Q: The target is a DinB-like domain-containing protein from Bacillaceae, and the binder is a 69-residue minibinder.

Target sequence: MSEVLTKYKDFTNWLQHLKQIPEEYWLVPIKDGKWSVGEIVAHIKAWDVFVWDERVAYFVSGSEIPAKKVDVEEINSHAANEAKSGISKNQLLDEVIECRQVVAKKLGEVPSSVWQEKIEMGSKMITLCEYISGLVEHDEHHRTQIEEFLAAKGGWNIKAGSVDR

Starting binder sequence: MSREELEEKLIDLEYALMAYGDPDYVEEKLEKLLERYSGDPELADIVEEFAEEFREAMKNGEPVRVVFR

The predicted pose of the binder on its target:
């Protein structure tokens, strides 16, 4: 529980490093037909908001997560549009970092019994701990995508100082 | 190594769509599963059936449901 929450929160340290990438890379798709770095960052913010607003409450109440439609494409399209809206790179990064820190703080206040209680989500019985662990894996996926894109650009090999665990 | 392991991985993809709404992530995982199981016609068919339902659901804005038969 505390290890997974620490990883979830510590992703903000890596997001801070993205402030140093050149502006001309921000809205370049990482690969043909894929999102840009900016769109990925906005996507992460949108789904952090959704996680808190529409998922954590079911774990807290012990209620089954509804099978009702979630308009994934609408949420993602709005996030992509936000990234392309003229918002600056650093402002969007500040917003996602703030959002993640707020959600992580609130998750840290959830009782340990809730973190261990299984609820039904789709075809799985899942705990809050497992749910947040899946989000950490998703973050790592996007980190890998972005780091590979930046390495291919050749001009991005220096990270601001790193913070250990 | 088994059909059960594959079915659990596909259930994890359904969960991932519900949890953090990343269809490109799901598509990348499906492509890797198709490559991995391309030499086993039964398992490849299971992956392709899921992939068809996933793509149809994304096209229609509908939830993906895992059904194995």
């Amino acid at each position: 529980m505390s290890e997974v929450l620490t990883k979830y929160k510590d992703f903000t340290n890596w997001l801070q490093h993205l402030k140093q990438i050149p502006e001309e890379y921000w809205l370049v798709p990482i690969k043909d037909g894929k999102w840009s770095v900016g769109e990925i960052v906005a996507h992460i913010k949108a789904w952090d908001v959704f996680v808190w607003d529409e998922r954590v409450a079911y774990f807290v109440s012990g209620s089954e997560i509804p099978a009702k439609k979630v308009d994934v494409e609408e949420i993602n399209s709005h996030a992509a549009n936000e990234a392309k809206s003229g918002i600056s790179k650093n402002q969007l990064l500040d917003e996602v970092i703030e959002c993640r820190q707020v959600v992580a703080k609130k998750l840290g206040e959830v009782p340990s019994s809730v973190w261990q209680e299984k609820i039904e989500m789709g075809s799985k019985m899942i705990t809050l701990c497992e749910y947040i662990s899946g989000l950490v894996e998703h973050d790592e996926h996007h980190r890998t995508q972005i780091e590979e894109f930046l390495a291919a650009k050749g001009g991005w090999n220096i990270k601001a100082g790193s913070v250990d665990r | 190594m088994s059909r059960e392991e594959l079915e659990e991985k596909l259930i994890d993809l359904e969960y991932a769509l519900m949890a953090y709404g990343d269809p490109d992530y799901v598509e990348e995982k499906l492509e890797k599963l198709l490559e991995r199981y391309s030499g086993d016609p039964e398992l490849a068919d299971i992956v392709e059936e899921f992939a068809e339902e996933f793509r149809e659901a994304m096209k229609n804005g509908e939830p993906v449901r895992v059904v194995f038969r």

Every structure and every binding outcome discussed here comes out of a model; none was measured. "The parent" means the best design so far, at first the starting design. Take Asp22 to Glu, in the binder's loop after helix 1. Is this mutant likely to gain or lose affinity for the target?

A: Likely to lose affinity, and by a large margin in the prediction, so Asp22 stays. In the parent, Asp22 packs against target Trp35, His43 and His138 and hydrogen-bonds to His43, His138 and His142. The mutant has no reliable predicted placement, so its new contacts can't be read. Glu keeps the charge but is longer, which suggests that this pocket is strict about length.

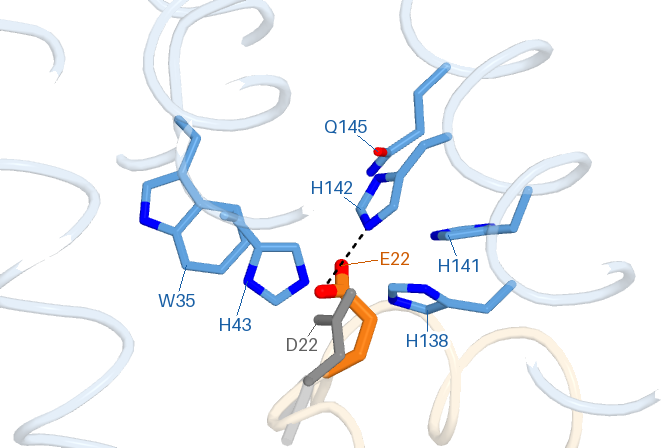
Close-up of Asp22 to Glu, with the old side chain gray, the new one orange and target residues including Trp35, His43, His138 and His142 blue. These views use one predicted model apiece and draw its polar contacts as dashes; the description keeps to bonds found in a majority of the models.

Q: Next, three edits together: Tyr25 to Lys in helix 2, with Arg65 to Glu and Val66 to Ala in the loop near the C-terminus. Is binding impaired?

A: Yes, badly impaired, according to the prediction, and the parent is unchanged. Tyr25 packs on target His141, while Arg65 and Val66 make only marginal contact, with Ala67 and Ser123. The model can't place the mutant with confidence. Lys swaps an aromatic ring for a flexible charged chain, a plausible cause, though the three edits aren't separated.

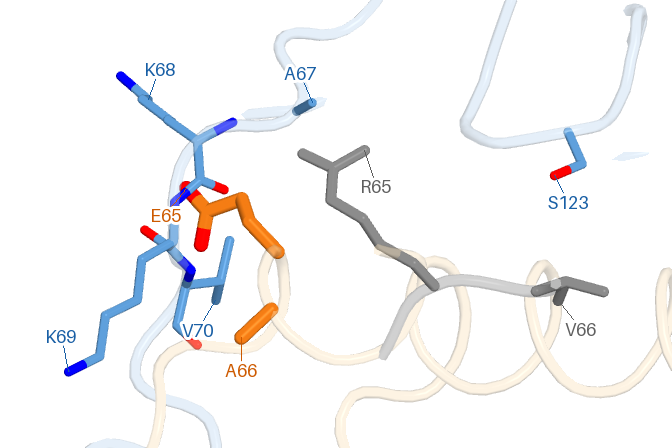
Close-up of Arg65 to Glu and Val66 to Ala, laid onto the parent's pose, near target Lys69, Val70 and Ser123.

Q: Does the mutant with Tyr20 to Phe at the end of helix 1, Asp22 to Asn in the loop and Glu62 to Asp in the later loop show enhanced affinity over the parent?

A: No, diminished: it is predicted to bind less well, and none of the edits is kept. Tyr20 packs on target Leu135 and His138, Asp22 holds its histidine cluster, and Glu62 only grazes Lys69. No dependable pose shows what replaces them. Asn is close to Asp in size but uncharged, so the lost charge may matter; the other two edits could contribute.

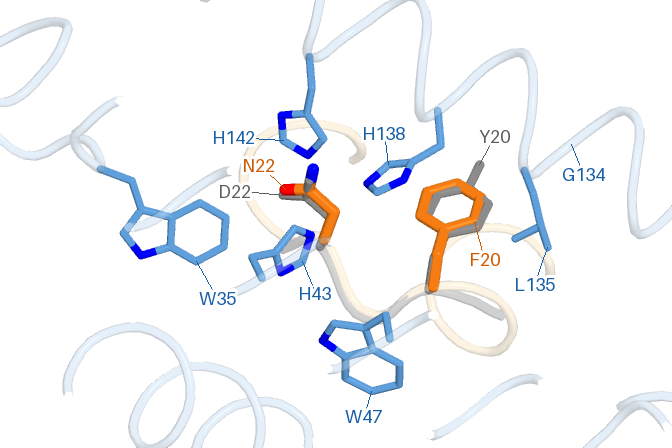
Close-up of Tyr20 to Phe and Asp22 to Asn, with target His43, Leu135, His138 and His142 among the residues drawn.

Q: Would Leu17 to Phe and Tyr20 to Gln, both in helix 1, push the binder's affinity up or down?

A: Neither direction, it seems; the predicted affinity is about the same, and the parent stays. Leu17 has no steady target contact, whereas Phe17 packs on Val72. Gln20 gives up Leu135 but keeps His138, and its side chain hydrogen-bonds to the backbone of Gly134. Elsewhere, Glu14 loses its hydrogen bond to Ser123, and Tyr15 and Met18 each lose a packing contact. Gains and losses may roughly cancel.

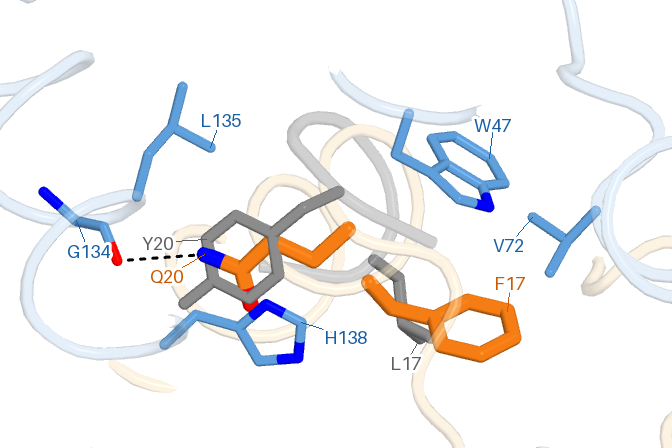
Close-up of Leu17 to Phe and Tyr20 to Gln, beside target Val72, Gly134, Leu135 and His138.

Q: Now a single edit in helix 2, Tyr25 to Phe. Is the mutant likely to gain or lose affinity?

A: Likely to gain affinity, by a plain margin in the prediction, so Phe25 is carried forward. Both rings pack on target His141. Tyr25's hydroxyl had no listed hydrogen bond to the target, so shedding that polar group may cost little. The contacts don't really explain the gain, since Tyr15 loses its packing on Lys124 and Asp22 its hydrogen bond to His43.

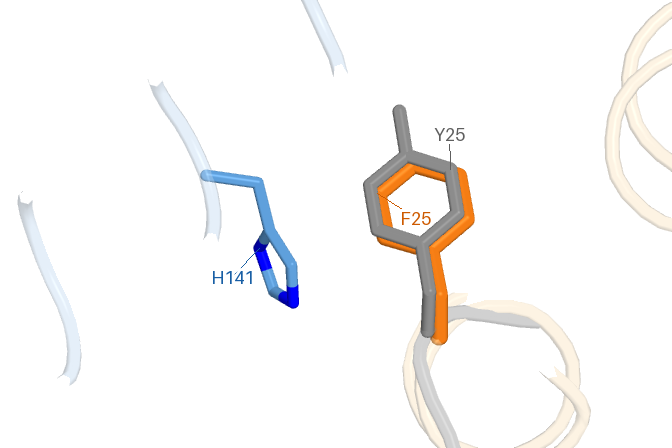
Close-up of Tyr25 to Phe against target His141.

Q: With Phe25 in the parent, try Met18 to Trp in helix 1, Gly21 to Ser in the loop and Phe25 to Asp in helix 2. Is binding impaired?

A: Yes, severely, by the model's estimate, and the parent holds. Met18 packs on target Met121 and Gly122, with a backbone hydrogen bond to Arg55; Gly21's backbone bonds to Asn76; Phe25 packs on His141. The mutant's own arrangement is too uncertain to describe. Asp25 replaces a ring with a small charged group, a likely problem, but blame can't be divided.

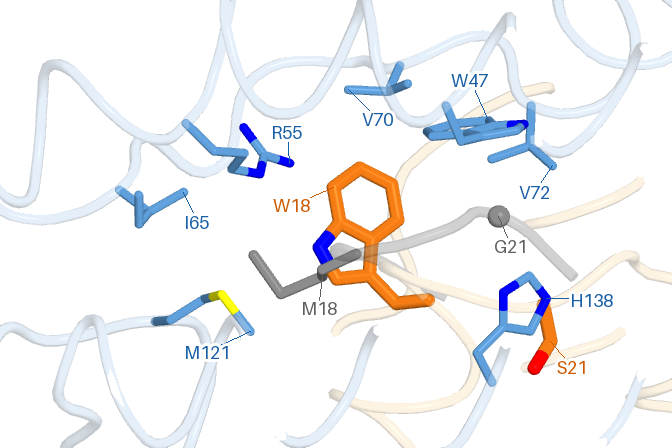
Close-up of Met18 to Trp and Gly21 to Ser, laid onto the parent's pose, near target Arg55, Val70, Val72 and Met121.

Q: Does the mutant combining Ile11 to Leu and Met18 to Phe in helix 1 with Phe25 to Val in helix 2 show enhanced affinity over the parent?

A: No, diminished, with a plainly weaker prediction; the parent is kept. Ile11 packs on target Ser123 and Lys124, but Leu11 only skims them. Phe18 loses Met18's firm packing and backbone hydrogen bond, leaving loose contact with Phe50, Arg55, Met121 and Tyr131. Val25 still reaches His141, though without an aromatic ring. The looser fit at 11 and 18 may explain the drop.

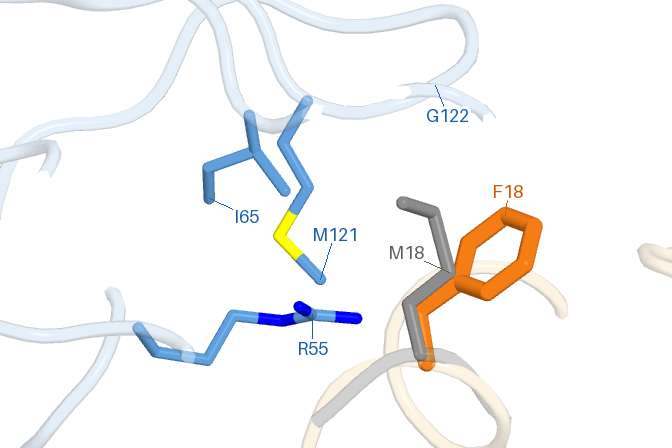
Close-up of Met18 to Phe, with target Arg55, Ile65, Met121 and Gly122.

Q: What about Glu14 to Tyr in helix 1 with Asp22 to Gln in the loop: affinity up or down?

A: Down, and steeply, as predicted; neither edit is adopted. Glu14's side chain hydrogen-bonds to target Ser123, including its backbone, and packs on Gly122. Asp22 packs on His43 and His138 and hydrogen-bonds to His138 and His142. What the mutant does instead is unresolved. Both edits remove a negative charge from a polar contact, which may be the shared fault.

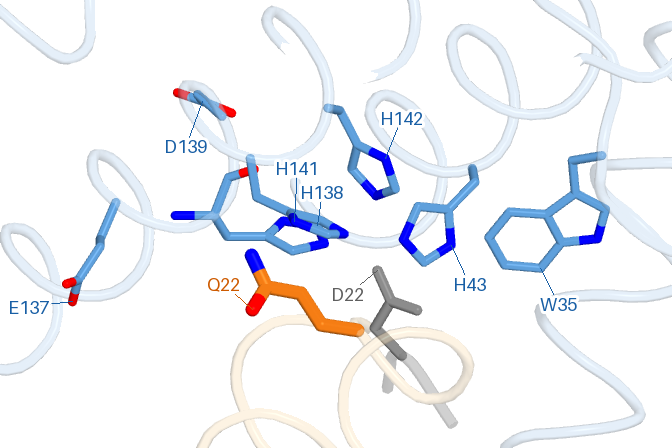
Close-up of Asp22 to Gln, laid onto the parent's pose, among target His43, His138, His141 and His142.

Q: Three helix 1 edits next: Glu8 to Asp, Met18 to Glu and Tyr20 to His. Is this mutant likely to gain or lose affinity?

A: Likely to gain affinity, a plain predicted improvement, and all three edits join the parent. Glu8 had no steady target contact, but Asp8 forms a salt bridge with Lys124. Glu18 gives up Met18's contacts and packs on Val70. His20 drops Leu135, keeps His138 and gains a backbone hydrogen bond to His43. Tyr15 also now bonds to Ser123's backbone. The new charge pairing at Lys124 may help, but the edits aren't separated.

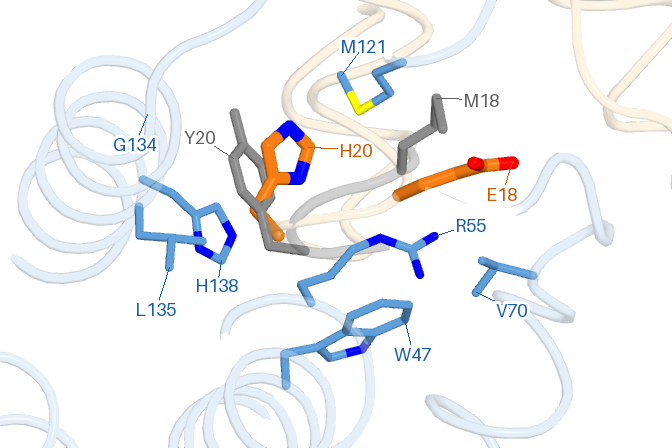
Close-up of Met18 to Glu and Tyr20 to His, near target Arg55, Val70, Leu135 and His138.

Q: On that parent, is binding impaired by Phe25 to Gln and Lys29 to Arg in helix 2, plus Gly61 to Glu in the later loop?

A: Yes, heavily impaired in the prediction, so the parent stands. Phe25 packs on target Glu137, His138 and His141, Lys29 forms a salt bridge with Glu137, and Gly61's backbone hydrogen-bonds to Lys69. The mutant yields no trustworthy interface. Arg29 keeps the positive charge, whereas Gln25 loses the ring, so position 25 is a reasonable suspect, though not an isolated one.

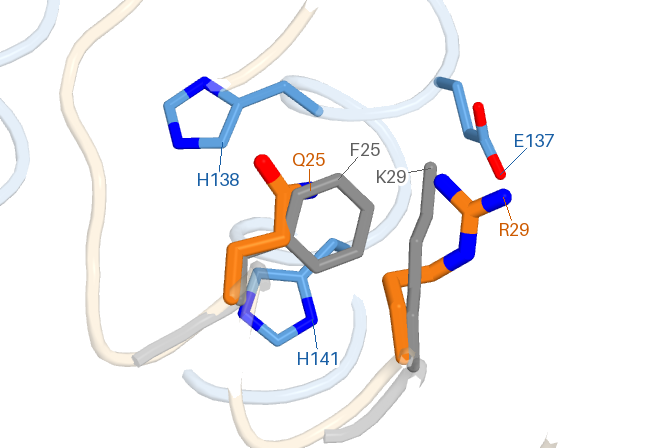
Close-up of Phe25 to Gln and Lys29 to Arg, laid onto the parent's pose, facing target Glu137, His138 and His141.

Q: Does the mutant with Tyr15 to Gln in helix 1, Asp22 to Tyr in the loop and Phe25 to Leu in helix 2 show enhanced affinity?

A: No, greatly diminished by prediction, and nothing carries over. Tyr15 packs on target Met121, Gly122 and Lys124 and hydrogen-bonds to Ser123's backbone; Asp22 bonds to His138 and His142; Phe25 packs on Glu137 and the two histidines at 138 and 141. No new contacts can be assigned reliably. Tyr22 is both bulky and uncharged where a small acid sat, a probable but unproven cause.

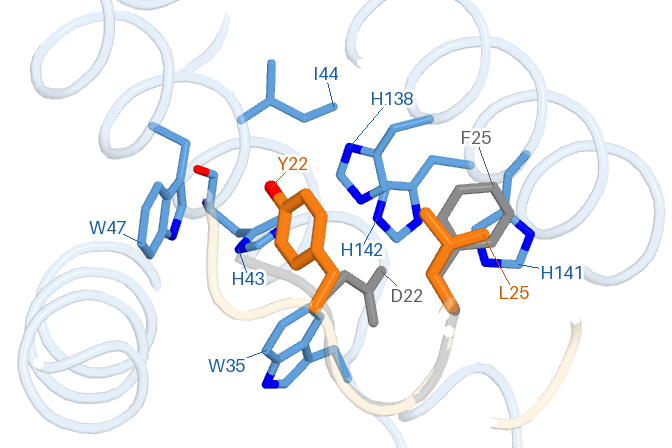
Close-up of Asp22 to Tyr and Phe25 to Leu, laid onto the parent's pose, around target His43, His138, His141 and His142.

Q: Two edits in helix 2, then: Asp24 to Asn and Lys29 to Val. Up or down?

A: Down, by a large predicted margin; Asp24 and Lys29 remain. Asp24 pairs with target Lys34, and Lys29 with target Glu137, each through a salt bridge. The mutant's binding pose is unclear, but neither Asn nor Val carries a charge, so neither can restore its salt bridge. That loss is the likely reason, without showing which one weighs more.

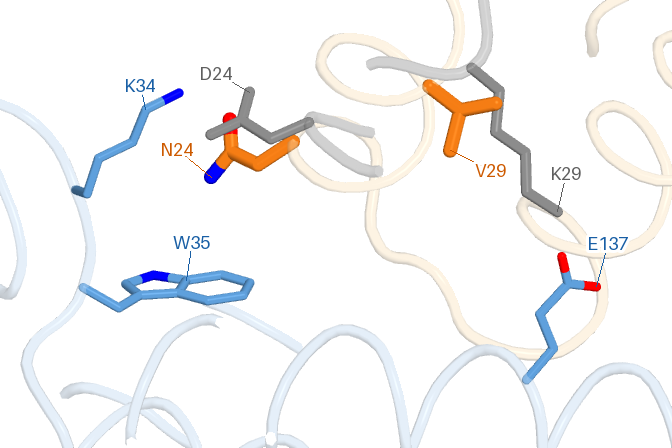
Close-up of Asp24 to Asn and Lys29 to Val, near target Lys34, Trp35 and Glu137.

Q: Consider His20 to Ile in helix 1, Gly21 to Met in the loop and Phe25 back to Tyr in helix 2. Is affinity likely gained or lost?

A: Likely lost, and heavily, in the model's view; the parent is untouched. His20 packs on target His138, with a backbone hydrogen bond to His43, and Gly21's backbone bonds to Asn76. Phe25 packs on Glu137, His138 and His141. The mutant can't be positioned confidently. Met21 adds bulk where Gly has no side chain, which may disturb the loop, but the trio can't be untangled.

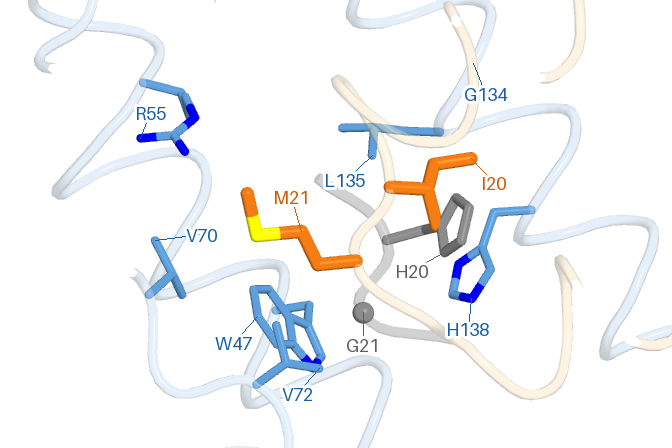
Close-up of His20 to Ile and Gly21 to Met, with target Val70, Val72, Leu135 and His138 among the residues drawn.

Q: Is binding impaired by Tyr15 to Ile alone, in helix 1?

A: No, it's preserved: the predicted affinity is about equal, and the parent keeps Tyr15. Ile15 loses the packing on target Gly122 and the hydrogen bond to Ser123's backbone. It still packs on Met121 and Lys124 and adds Ile126. The extra hydrophobic contact may offset the lost hydrogen bond.

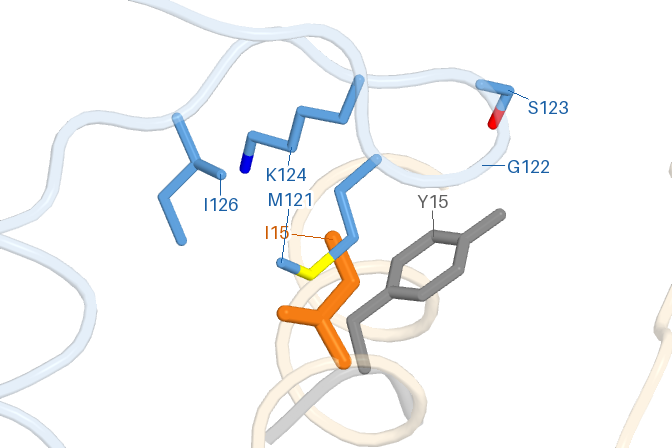
Close-up of Tyr15 to Ile, near target Met121, Ser123, Lys124 and Ile126.

Q: Does the same Tyr15 to Ile edit, joined by Leu17 to Ile in helix 1 and Met58 to Leu in helix 3, show enhanced affinity over the parent?

A: Yes, enhanced, by a plain predicted margin, and all three edits are carried forward. Ile15 makes the contacts it made alone, and Ile17 packs on target Val72 as Leu17 did. Met58 had no steady contact, whereas Leu58 also packs on Val72. Since Ile15 alone was roughly neutral, the gain probably needs one or both of the other edits; added hydrophobic contact at Val72 is a plausible source.

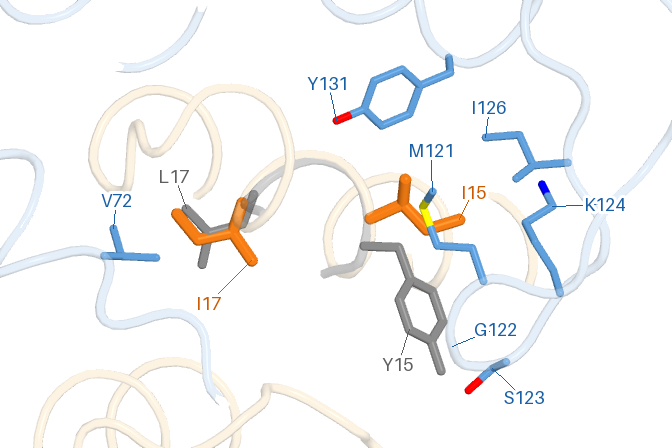
Close-up of Tyr15 to Ile and Leu17 to Ile, with target Val72, Met121, Lys124 and Ile126 among the residues drawn.

Q: On this parent, would Ile11 to Ala in helix 1 and Phe68 to Ile in the C-terminal loop push affinity up or down?

A: Up, plainly, in the prediction, so both edits are kept. Ala11 still packs on target Ser123 and Lys124, despite being smaller. Position 68 has no steady target contact before or after. Ile15 gains packing on Tyr131, perhaps because the smaller Ala11 leaves room for a slight shift, but the contacts don't show which edit matters.

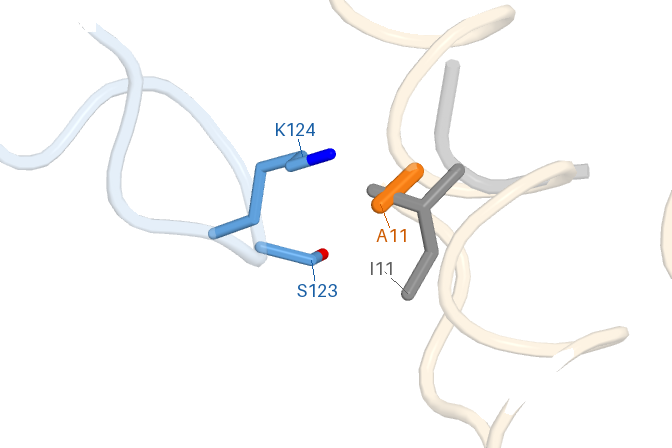
Close-up of Ile11 to Ala against target Ser123 and Lys124.

Q: And Ala11 back to Ile, with Glu56 to Arg in helix 3: is this mutant likely to gain or lose affinity?

A: Likely to lose affinity, a plain drop in the prediction, so Ala11 and Glu56 stay. Ile11 packs on the same two target residues, and position 56 touches nothing steadily in either form. Asp24 gains packing on Lys34 and Leu58 on Glu73, while Ile15 loses Tyr131. The contacts don't settle the cause, though the result fits a preference for a small residue at 11.

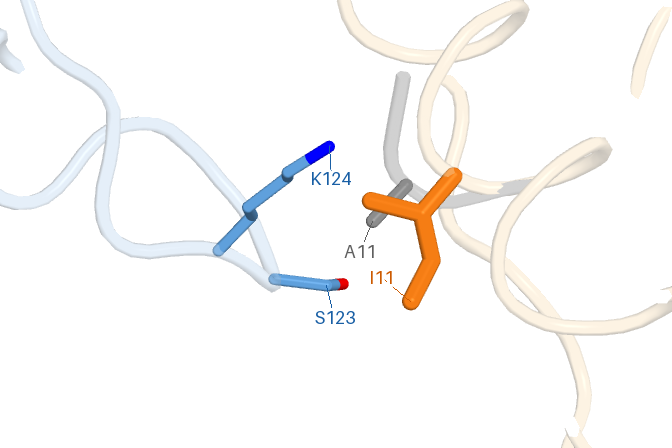
Close-up of Ala11 to Ile against target Ser123 and Lys124.

Q: Which design stands as the overall best, and how does it compare with the start?

A: The parent that gained Ala11 and Ile68. It is predicted to bind far better than the starting design, with a confidently modelled interface. There, Glu18 also forms a salt bridge with target Arg55.

Best binder sequence: MSREELEDKLADLEIAIEAHGDPDFVEEKLEKLLERYSGDPELADIVEEFAEEFREALKNGEPVRVVIR

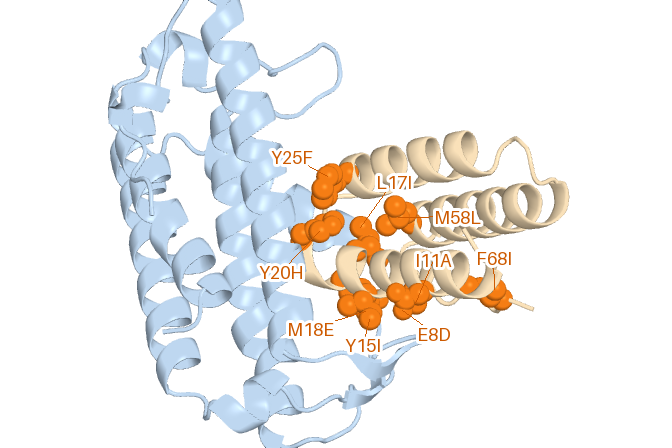
The whole final complex, with the target pale blue, the binder pale orange and the side chains that differ from the start shown as orange spheres.

Q: What, then, does this target want from a binder?

A: The predictions favor a short acid, Asp, at binder position 22, facing target His138 and His142. Even Glu alone is costly there, and Asn, Gln and Tyr all appear in losing combinations. Position 25 favors an aromatic ring, with Phe ahead of Tyr in the direct comparison; the mutants with Lys, Asp, Val, Gln or Leu there all lose, though always alongside other edits.

Charges should match: Asp8 and Asp12 with target Lys124, Glu18 with Arg55, Asp24 with Lys34, and Lys29 with Glu137. Removing the charges at 24 and 29 together is predicted to be very costly. Glu14 suits Ser123, and Gly21 is best left alone, as both mutants that replace it fare far worse, again with companion edits.

Along helix 1, position 15 accepts Tyr or Ile, and 17 accepts Leu, Phe or Ile. Position 11 seems to prefer Ala, and His20 belongs to a winning set. Leu58 adds hydrophobic contact at Val72. Avoid bulky aromatics at 18, longer or uncharged replacements at 22, and the loss of the ring at 25.